# A nanobody against a WYL domain-containing protein

## The starting design and how it sat

The starting design was a nanobody (VHH) directed at a WYL domain-containing protein from Sutterellaceae.

Target sequence: MVSVLEDAIRSRRVVTFHYDGLPRIVEPFLIGTTTAGRPALRGFQTGGGSQSGRVPGWHLFSLDKIVGITMTPTTFSGVRDGYNPADKGMSAIGLHV

Starting nanobody: QVQLQESGGGLVQAGGSLRLSCAASGRTFSTTDMAWFRQTPGKEREFVAAIFGPLNITLYADSVKGRLTISRGNAKNTVSLQMNVLKPDDTAVYYCAAEDEESGRGYGYWGQGTQVTVSS

Structure prediction before any mutation:
């Protein structure tokens, strides 16, 4: 799963997965460790559902809750308003756009 | 104004097939994210299949991969779920859902559901 996310971030490819029982289509921007110590993905969700956040919008996904991740052939620009590569929600930042 | 109406449910023997349809009215859904969910009594509603955006990217629950296929109709704002090799565990009420862009919460429109019963 982590290798799929890293490949998608490097190649700027859109991913799909389930999260909290809802389908998600997401532009993956950044992997890191949150300030609470959890591995997470910062992504811009372009479609699907969400229980607590807006769609479309920025979301923080705990890696251990991501299910059925698939890299799609669709690419994204890697440029979006609100993206901060020095993500303040992360205590450690890994691979990022 | 937006309404979703499921059809095509019914009783079928295990190993059989059904095709569910969801007719949408009130606006154009040709590029709208849509999905099928199902629910059995006493359990939470579960995701079955989704179709995203104008490029029709699909996503399936692991329990249905290879047996169920979501697609858009070319006309009449329809989304279909082709269900093959049905199992008794597929017995559920199936709901069509569509994105409500105004709410910002994802799937804001839901149909009334259609019963699928798979007998052994």
């Amino acid at each position: 799963m982590v290798s799929v996310l890293e490949d998608a971030i490097r190649s700027r490819r859109v991913v799909t997965f389930h999260y909290d029982g809802l389908p998600r289509i997401v532009e993956p921007f950044l992997i890191g460790t949150t300030t609470a110590g959890r591995p997470a993905l910062r992504g811009f969700q372009t479609g699907g559902g969400s229980q607590s956040g807006r769609v479309p919008g920025w979301h923080l996904f705990s890696l251990d809750k991501i299910v059925g991740i698939t890299m799609t052939p669709t690419t994204f620009s890697g440029v979006r308003d609100g993206y901060n590569p020095a993500d303040k929600g992360m205590s450690a930042i890994g691979l990022h756009v | 104004q937006v309404q979703l109406q499921e059809s095509g449910g019914g009783l079928v023997q295990a190993g059989g097939s059904l095709r569910l349809s969801c007719a949408a009215s009130g606006r154009t859904f040709s590029t709208t994210d849509m999905a099928w969910f199902r629910q059995t009594p006493g359990k939470e509603r579960e995701f079955v299949a989704a179709i995203f955006g104008p490029l029709n990217i699909t996503l399936y629950a692991d329990s249905v991969k290879g047996r169920l296929t979501i697609s858009r109709g070319n006309a009449k704002n329809t989304v279909s779920l082709q269900m093959n090799v049905l199992k008794p565990d597929d017995t559920a009420v199936y709901y069509c859902a569509a994105e409500d862009e105004e709410s910002g919460r994802g799937y804001g429109y839901w149909g009334q559901g259609t019963q699928v019963t798979v007998s052994s």

Residues are numbered sequentially along each chain, not by an antibody scheme. Every structure and every gain, loss or tie described here was computed, not measured.

The binder's framework residues Phe37 and Phe47, with Ala50, Phe52 and Leu59 of CDR2, covered target strands around Thr16, His18 and Pro23, while its Ile57 reached target Thr72. Binder Asp33 hydrogen-bonded to the backbone of target Gly48. In CDR3, Gly104 and Arg105 hydrogen-bonded to the backbone of a target loop, and Tyr107 lay against target Pro23, Gly48 and Gly49.

Each step altered the working design, meaning the best one so far.

## CDR3 and the target's glycine-rich loop

In the Arg105→Ile variant, predicted recognition of the target was far poorer than in the starting design. Arginine had hydrogen-bonded to the backbone of target Gln51; with isoleucine, the binder could not be placed reliably. A branched hydrocarbon cannot donate that bond and probably suited this polar loop badly. Arg105 stayed.

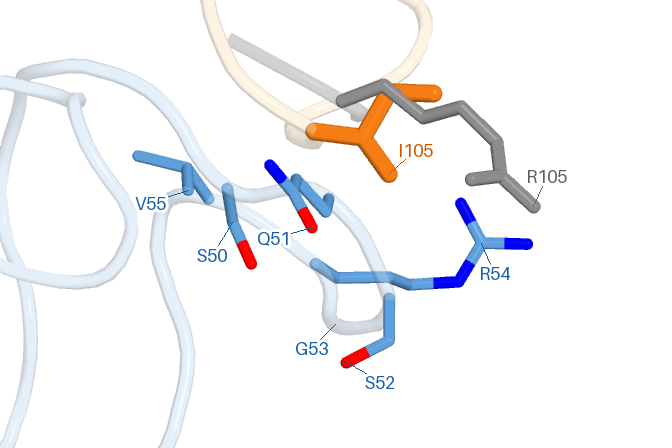
Arg105→Ile laid onto the earlier pose by target Ser50 to Val55, with the old side chain gray, the new one orange and the target blue. Here and below, any dashes link polar atoms that lie close in one sampled model; a bond that most other predictions lack is treated as absent in the text.

The predicted binding call for Glu99→Gln was a gain. Glutamate had made no steady contact, whereas glutamine brushed target Thr46, Gly47 and Val55. Trading a negative charge for an amide that can donate hydrogen bonds plausibly suited the backbone carbonyls nearby. Gln99 entered the working design.

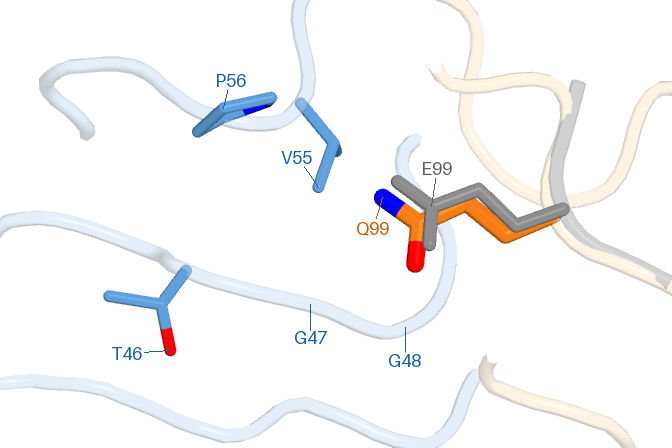
Glu99→Gln with target Thr46, Gly47, Gly48, Val55 and Pro56.

The binder bearing Glu101→Ile was predicted to engage the target about as tightly as the working design did. Glutamate had no regular partner, and isoleucine only grazed target Pro56, apparently too little to matter here. The substitution was not adopted at this step.

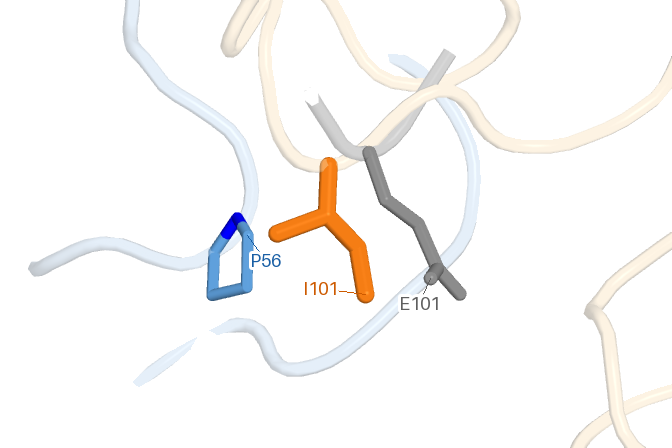
Glu101→Ile near target Pro56.

## CDR2 on the target's strands

Relative to the working design, Leu59→Ile made the nanobody a better predicted binder. Isoleucine kept leucine's contacts with target Thr16, Phe17 and Pro23 and added His18, to which binder Tyr60 now made a backbone hydrogen bond. Branching nearer the backbone may have fitted this strand better. The binder gave up the bond from its Asp33 to Gly48, and the packing of its Phe37 on Pro23 and its Phe52 on Thr16. Ile59 was carried forward.

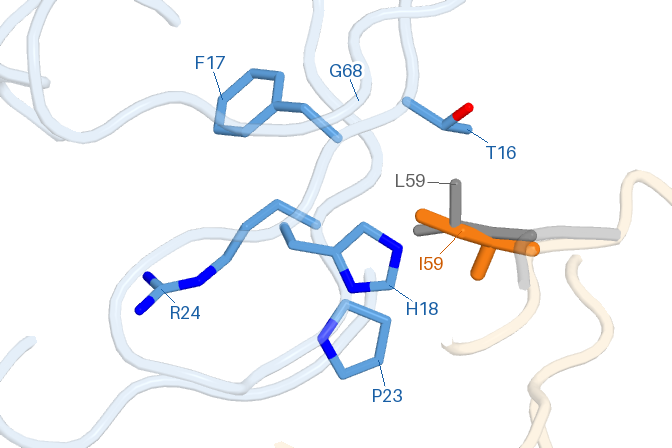
Leu59→Ile with target Thr16, Phe17, His18, Pro23 and Arg24.

## CDR3 around target Gly48 and Pro56

Gly106→Ala left the nanobody a much weaker binder in the prediction. Glycine had lightly touched target Gly48 and Val55, and adding a mere methyl group left no dependable pose. Either space was tight or the loop needed a backbone shape that glycine adopts most easily. Gly106 remained.

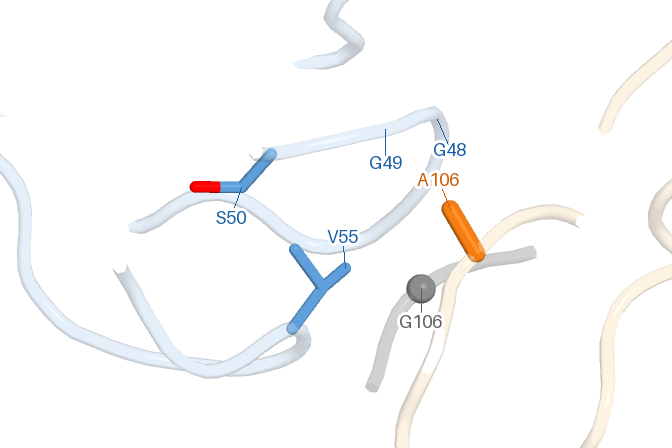
Gly106→Ala beside target Gly48, Gly49, Ser50 and Val55.

Introduced into this binder, Tyr107→Pro was a large setback for predicted binding. The tyrosine had rested on target Pro23, Gly48 and Gly49, residues that leave room for a flat ring to lie close. Proline removed that ring and constrained the backbone, and no convincing complex emerged. Tyr107 was kept.

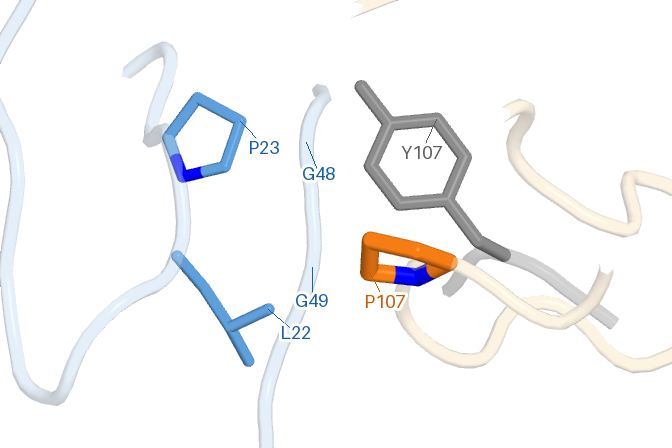
Tyr107→Pro with target Leu22, Pro23, Gly48 and Gly49.

In the Gly106→Asp variant, computed recognition was far poorer than in the working design. Glycine's light contact with target Gly48 and Val55 again gave way to an uncertain pose. Since neutral alanine had fared similarly, the likelier problem was having any side chain here, rather than the charge. Glycine stayed.

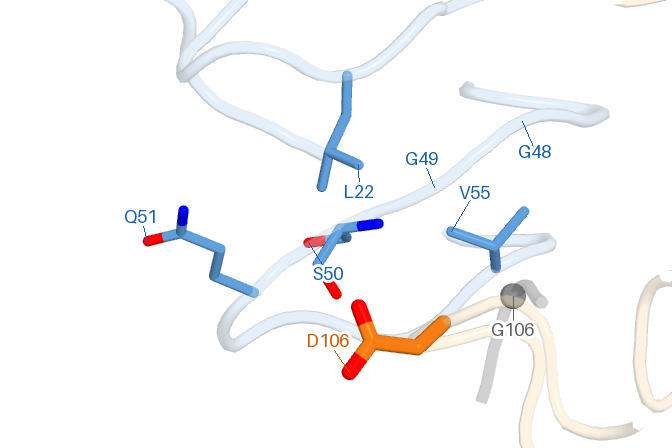
Gly106→Asp laid onto the earlier pose near target Gly48 to Gln51 and Val55.

The predicted binding call for Glu101→Ile, now tried with Ile59 present, was a gain. As before, an unengaged glutamate became an isoleucine just touching target Pro56. Shedding a charge beside a nonpolar ring may have helped, but the contacts did not explain why the earlier attempt had been neutral. Ile101 joined the working design.

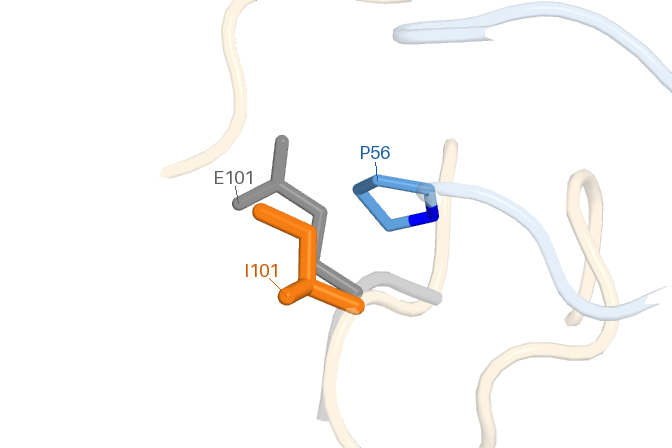
Glu101→Ile beside target Pro56.

## CDR2 and CDR3 side by side

The binder bearing Ile57→Leu was expected to engage the target much less tightly than the working design did. Both isomers packed against target Thr72, and binder Phe52 even gained contact with Pro23, so the contacts offered no explanation. Isoleucine's shape may have supported CDR2 better, and it was retained.

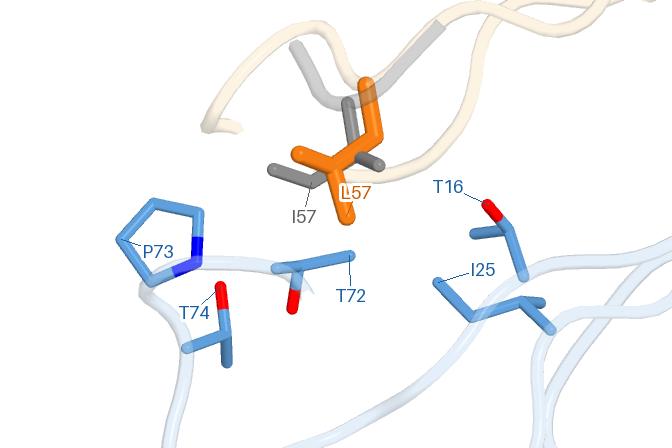
Ile57→Leu with target Thr16, Ile25, Thr72, Pro73 and Thr74.

Relative to the working design, Gly104→Tyr made the nanobody a far poorer predicted binder. Glycine's backbone had hydrogen-bonded to that of target Val55; tyrosine instead bonded to the backbone of Arg54 and packed against that residue. Binder Arg105 gained bonds to the backbone of target Ser50 and Gln51, but a bond that binder Gln99 had by then formed to the Thr46 backbone was lost. The new contacts apparently did not repay the disturbed loop pairing, and Gly104 stayed.

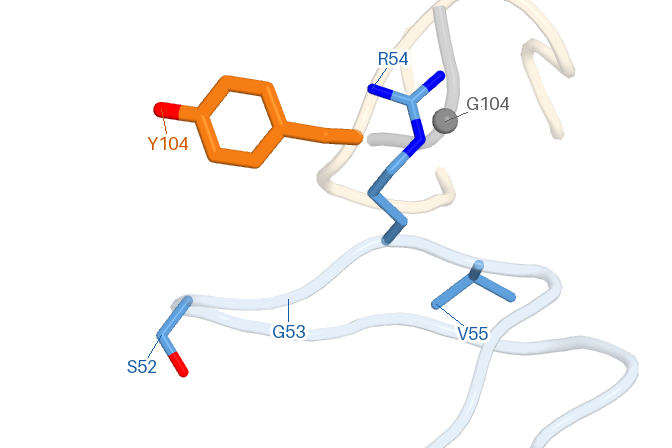
Gly104→Tyr beside target Ser52, Gly53, Arg54 and Val55.

Ile59→Val left the nanobody a much weaker binder by prediction. Valine still met target Thr16 and His18 but lost Phe17 and Pro23, although binder Phe52 picked up Pro23. With leucine also behind isoleucine, this position seemed to need both early branching and sufficient length. Ile59 was kept.

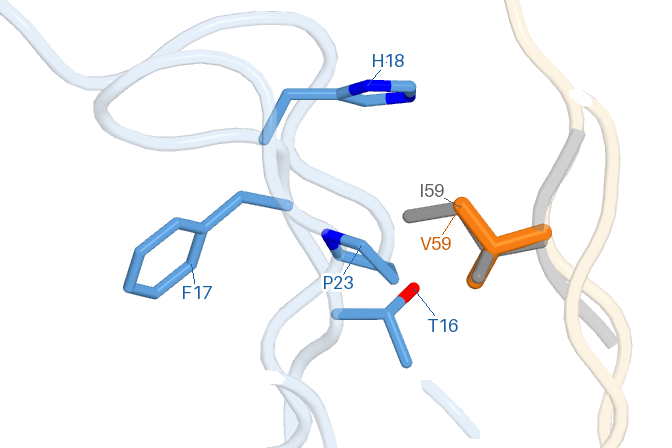
Ile59→Val over target Thr16, Phe17, His18 and Pro23.

## CDR1

Introduced into this binder, Thr28→Asp was an essentially neutral change for predicted binding. Neither residue held a steady contact with the target, so the new charge presumably faced solvent. The working design kept threonine.

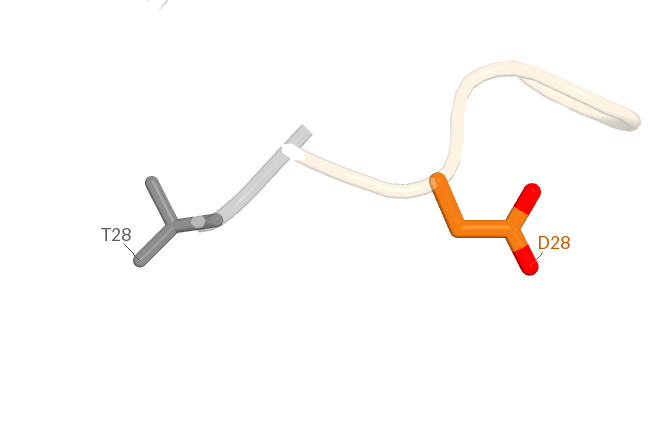
Thr28→Asp, with the old binder laid onto the new pose and no target residue near enough to draw.

## CDR3 from Ser103 to Tyr107

In the Gly104→Ser variant, predicted recognition was poorer than in the working design. The backbone bond to target Val55 disappeared, leaving glancing contacts with Ser50, Gly53, Arg54 and Val55, though binder Arg105 gained a backbone bond to Ser50. Serine cost less than tyrosine had, but both broke the Val55 pairing, suggesting that it depended on glycine, which was retained.

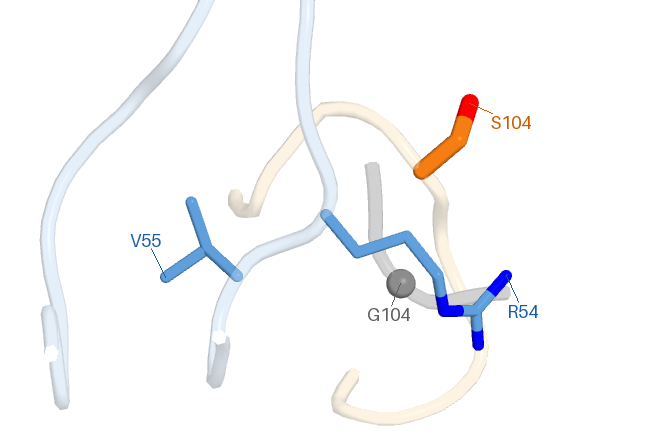
Gly104→Ser beside target Arg54 and Val55.

The predicted binding call for Tyr107→Pro, repeated with Ile101 present, was a large loss. The ring's packing on target Pro23, Gly48 and Gly49 was again removed and the pose became unreliable. The improved background did not compensate, and tyrosine stayed.

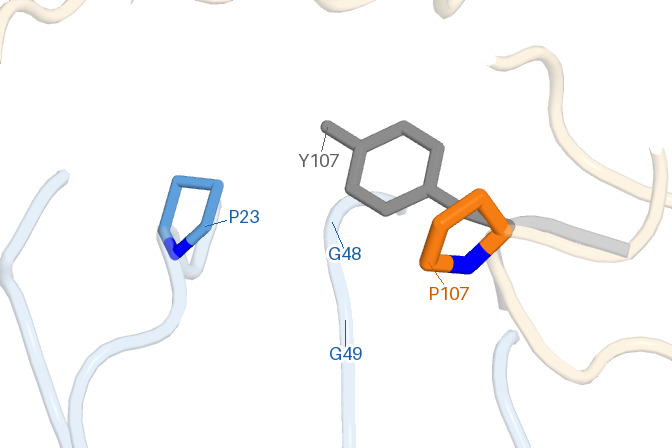
Tyr107→Pro laid onto the earlier pose by target Pro23, Gly48 and Gly49.

The binder bearing Ser103→Tyr was modelled as engaging the target less tightly than the working design did. Serine had skimmed target Arg54, whereas tyrosine found no lasting partner. The ring may have unsettled the loop while adding no packing. Ser103 remained.

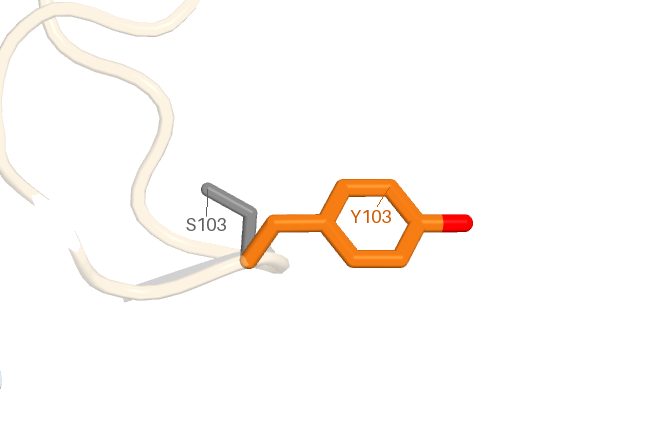
Ser103→Tyr, with no target residue near enough to draw.

Relative to the working design, Tyr107→Gly made the nanobody a far poorer predicted binder. With no side chain to cover target Pro23, Gly48 and Gly49, no trustworthy pose was found. Flexible glycine and rigid proline had fared alike, pointing to the missing tyrosine side chain as the common cause. Tyr107 was kept.

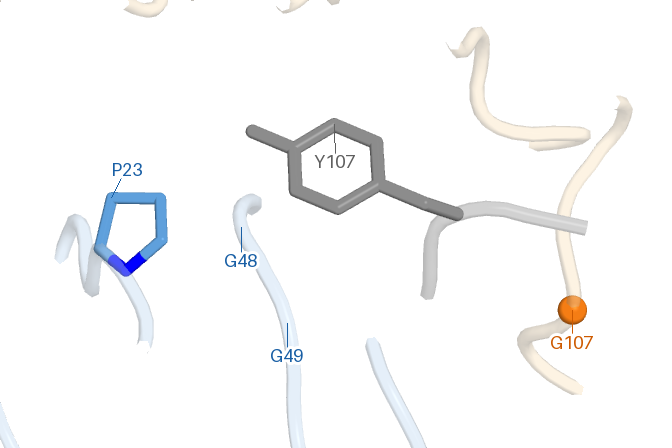
Tyr107→Gly laid onto the earlier pose by target Pro23, Gly48 and Gly49.

## What the target wanted from a binder

The best design overall carried Leu59→Ile/Glu99→Gln/Glu101→Ile. It was predicted to bind far better than the starting design, with a confidently modelled interface.

Final nanobody: QVQLQESGGGLVQAGGSLRLSCAASGRTFSTTDMAWFRQTPGKEREFVAAIFGPLNITIYADSVKGRLTISRGNAKNTVSLQMNVLKPDDTAVYYCAAQDIESGRGYGYWGQGTQVTVSS

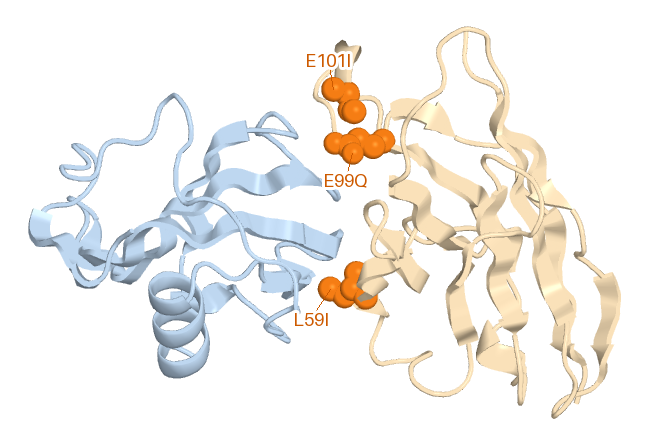
The final complex, with the target pale blue, the binder pale orange and the side chains that differ from the start as orange spheres.

On the target's strands and nearby Thr72, the predictions favored closely fitted nonpolar side chains. Binder Ile59 spanned target Thr16, Phe17, His18 and Pro23, and binder Ile57 met Thr72. Even conservative replacements, leucine at either position or valine at 59, did worse. Binder Phe37, Phe47, Ala50 and Phe52 and the Tyr60 backbone completed this face, but were never varied.

Along the glycine-rich loop, the predictions favored binder Tyr107 over target Pro23, Gly48 and Gly49, and binder Gly104 paired with the Val55 backbone. They also preferred glycine at binder position 106 and arginine over isoleucine at 105. Uncharged residues were favored over glutamate at 99, where glutamine bonded to the target's Thr46 backbone, and less consistently at 101, where isoleucine lay near target Pro56.

The changes to avoid, by these predictions, were side chains at binder positions 104 and 106, a bulky ring at 103, and loss of the tyrosine at 107.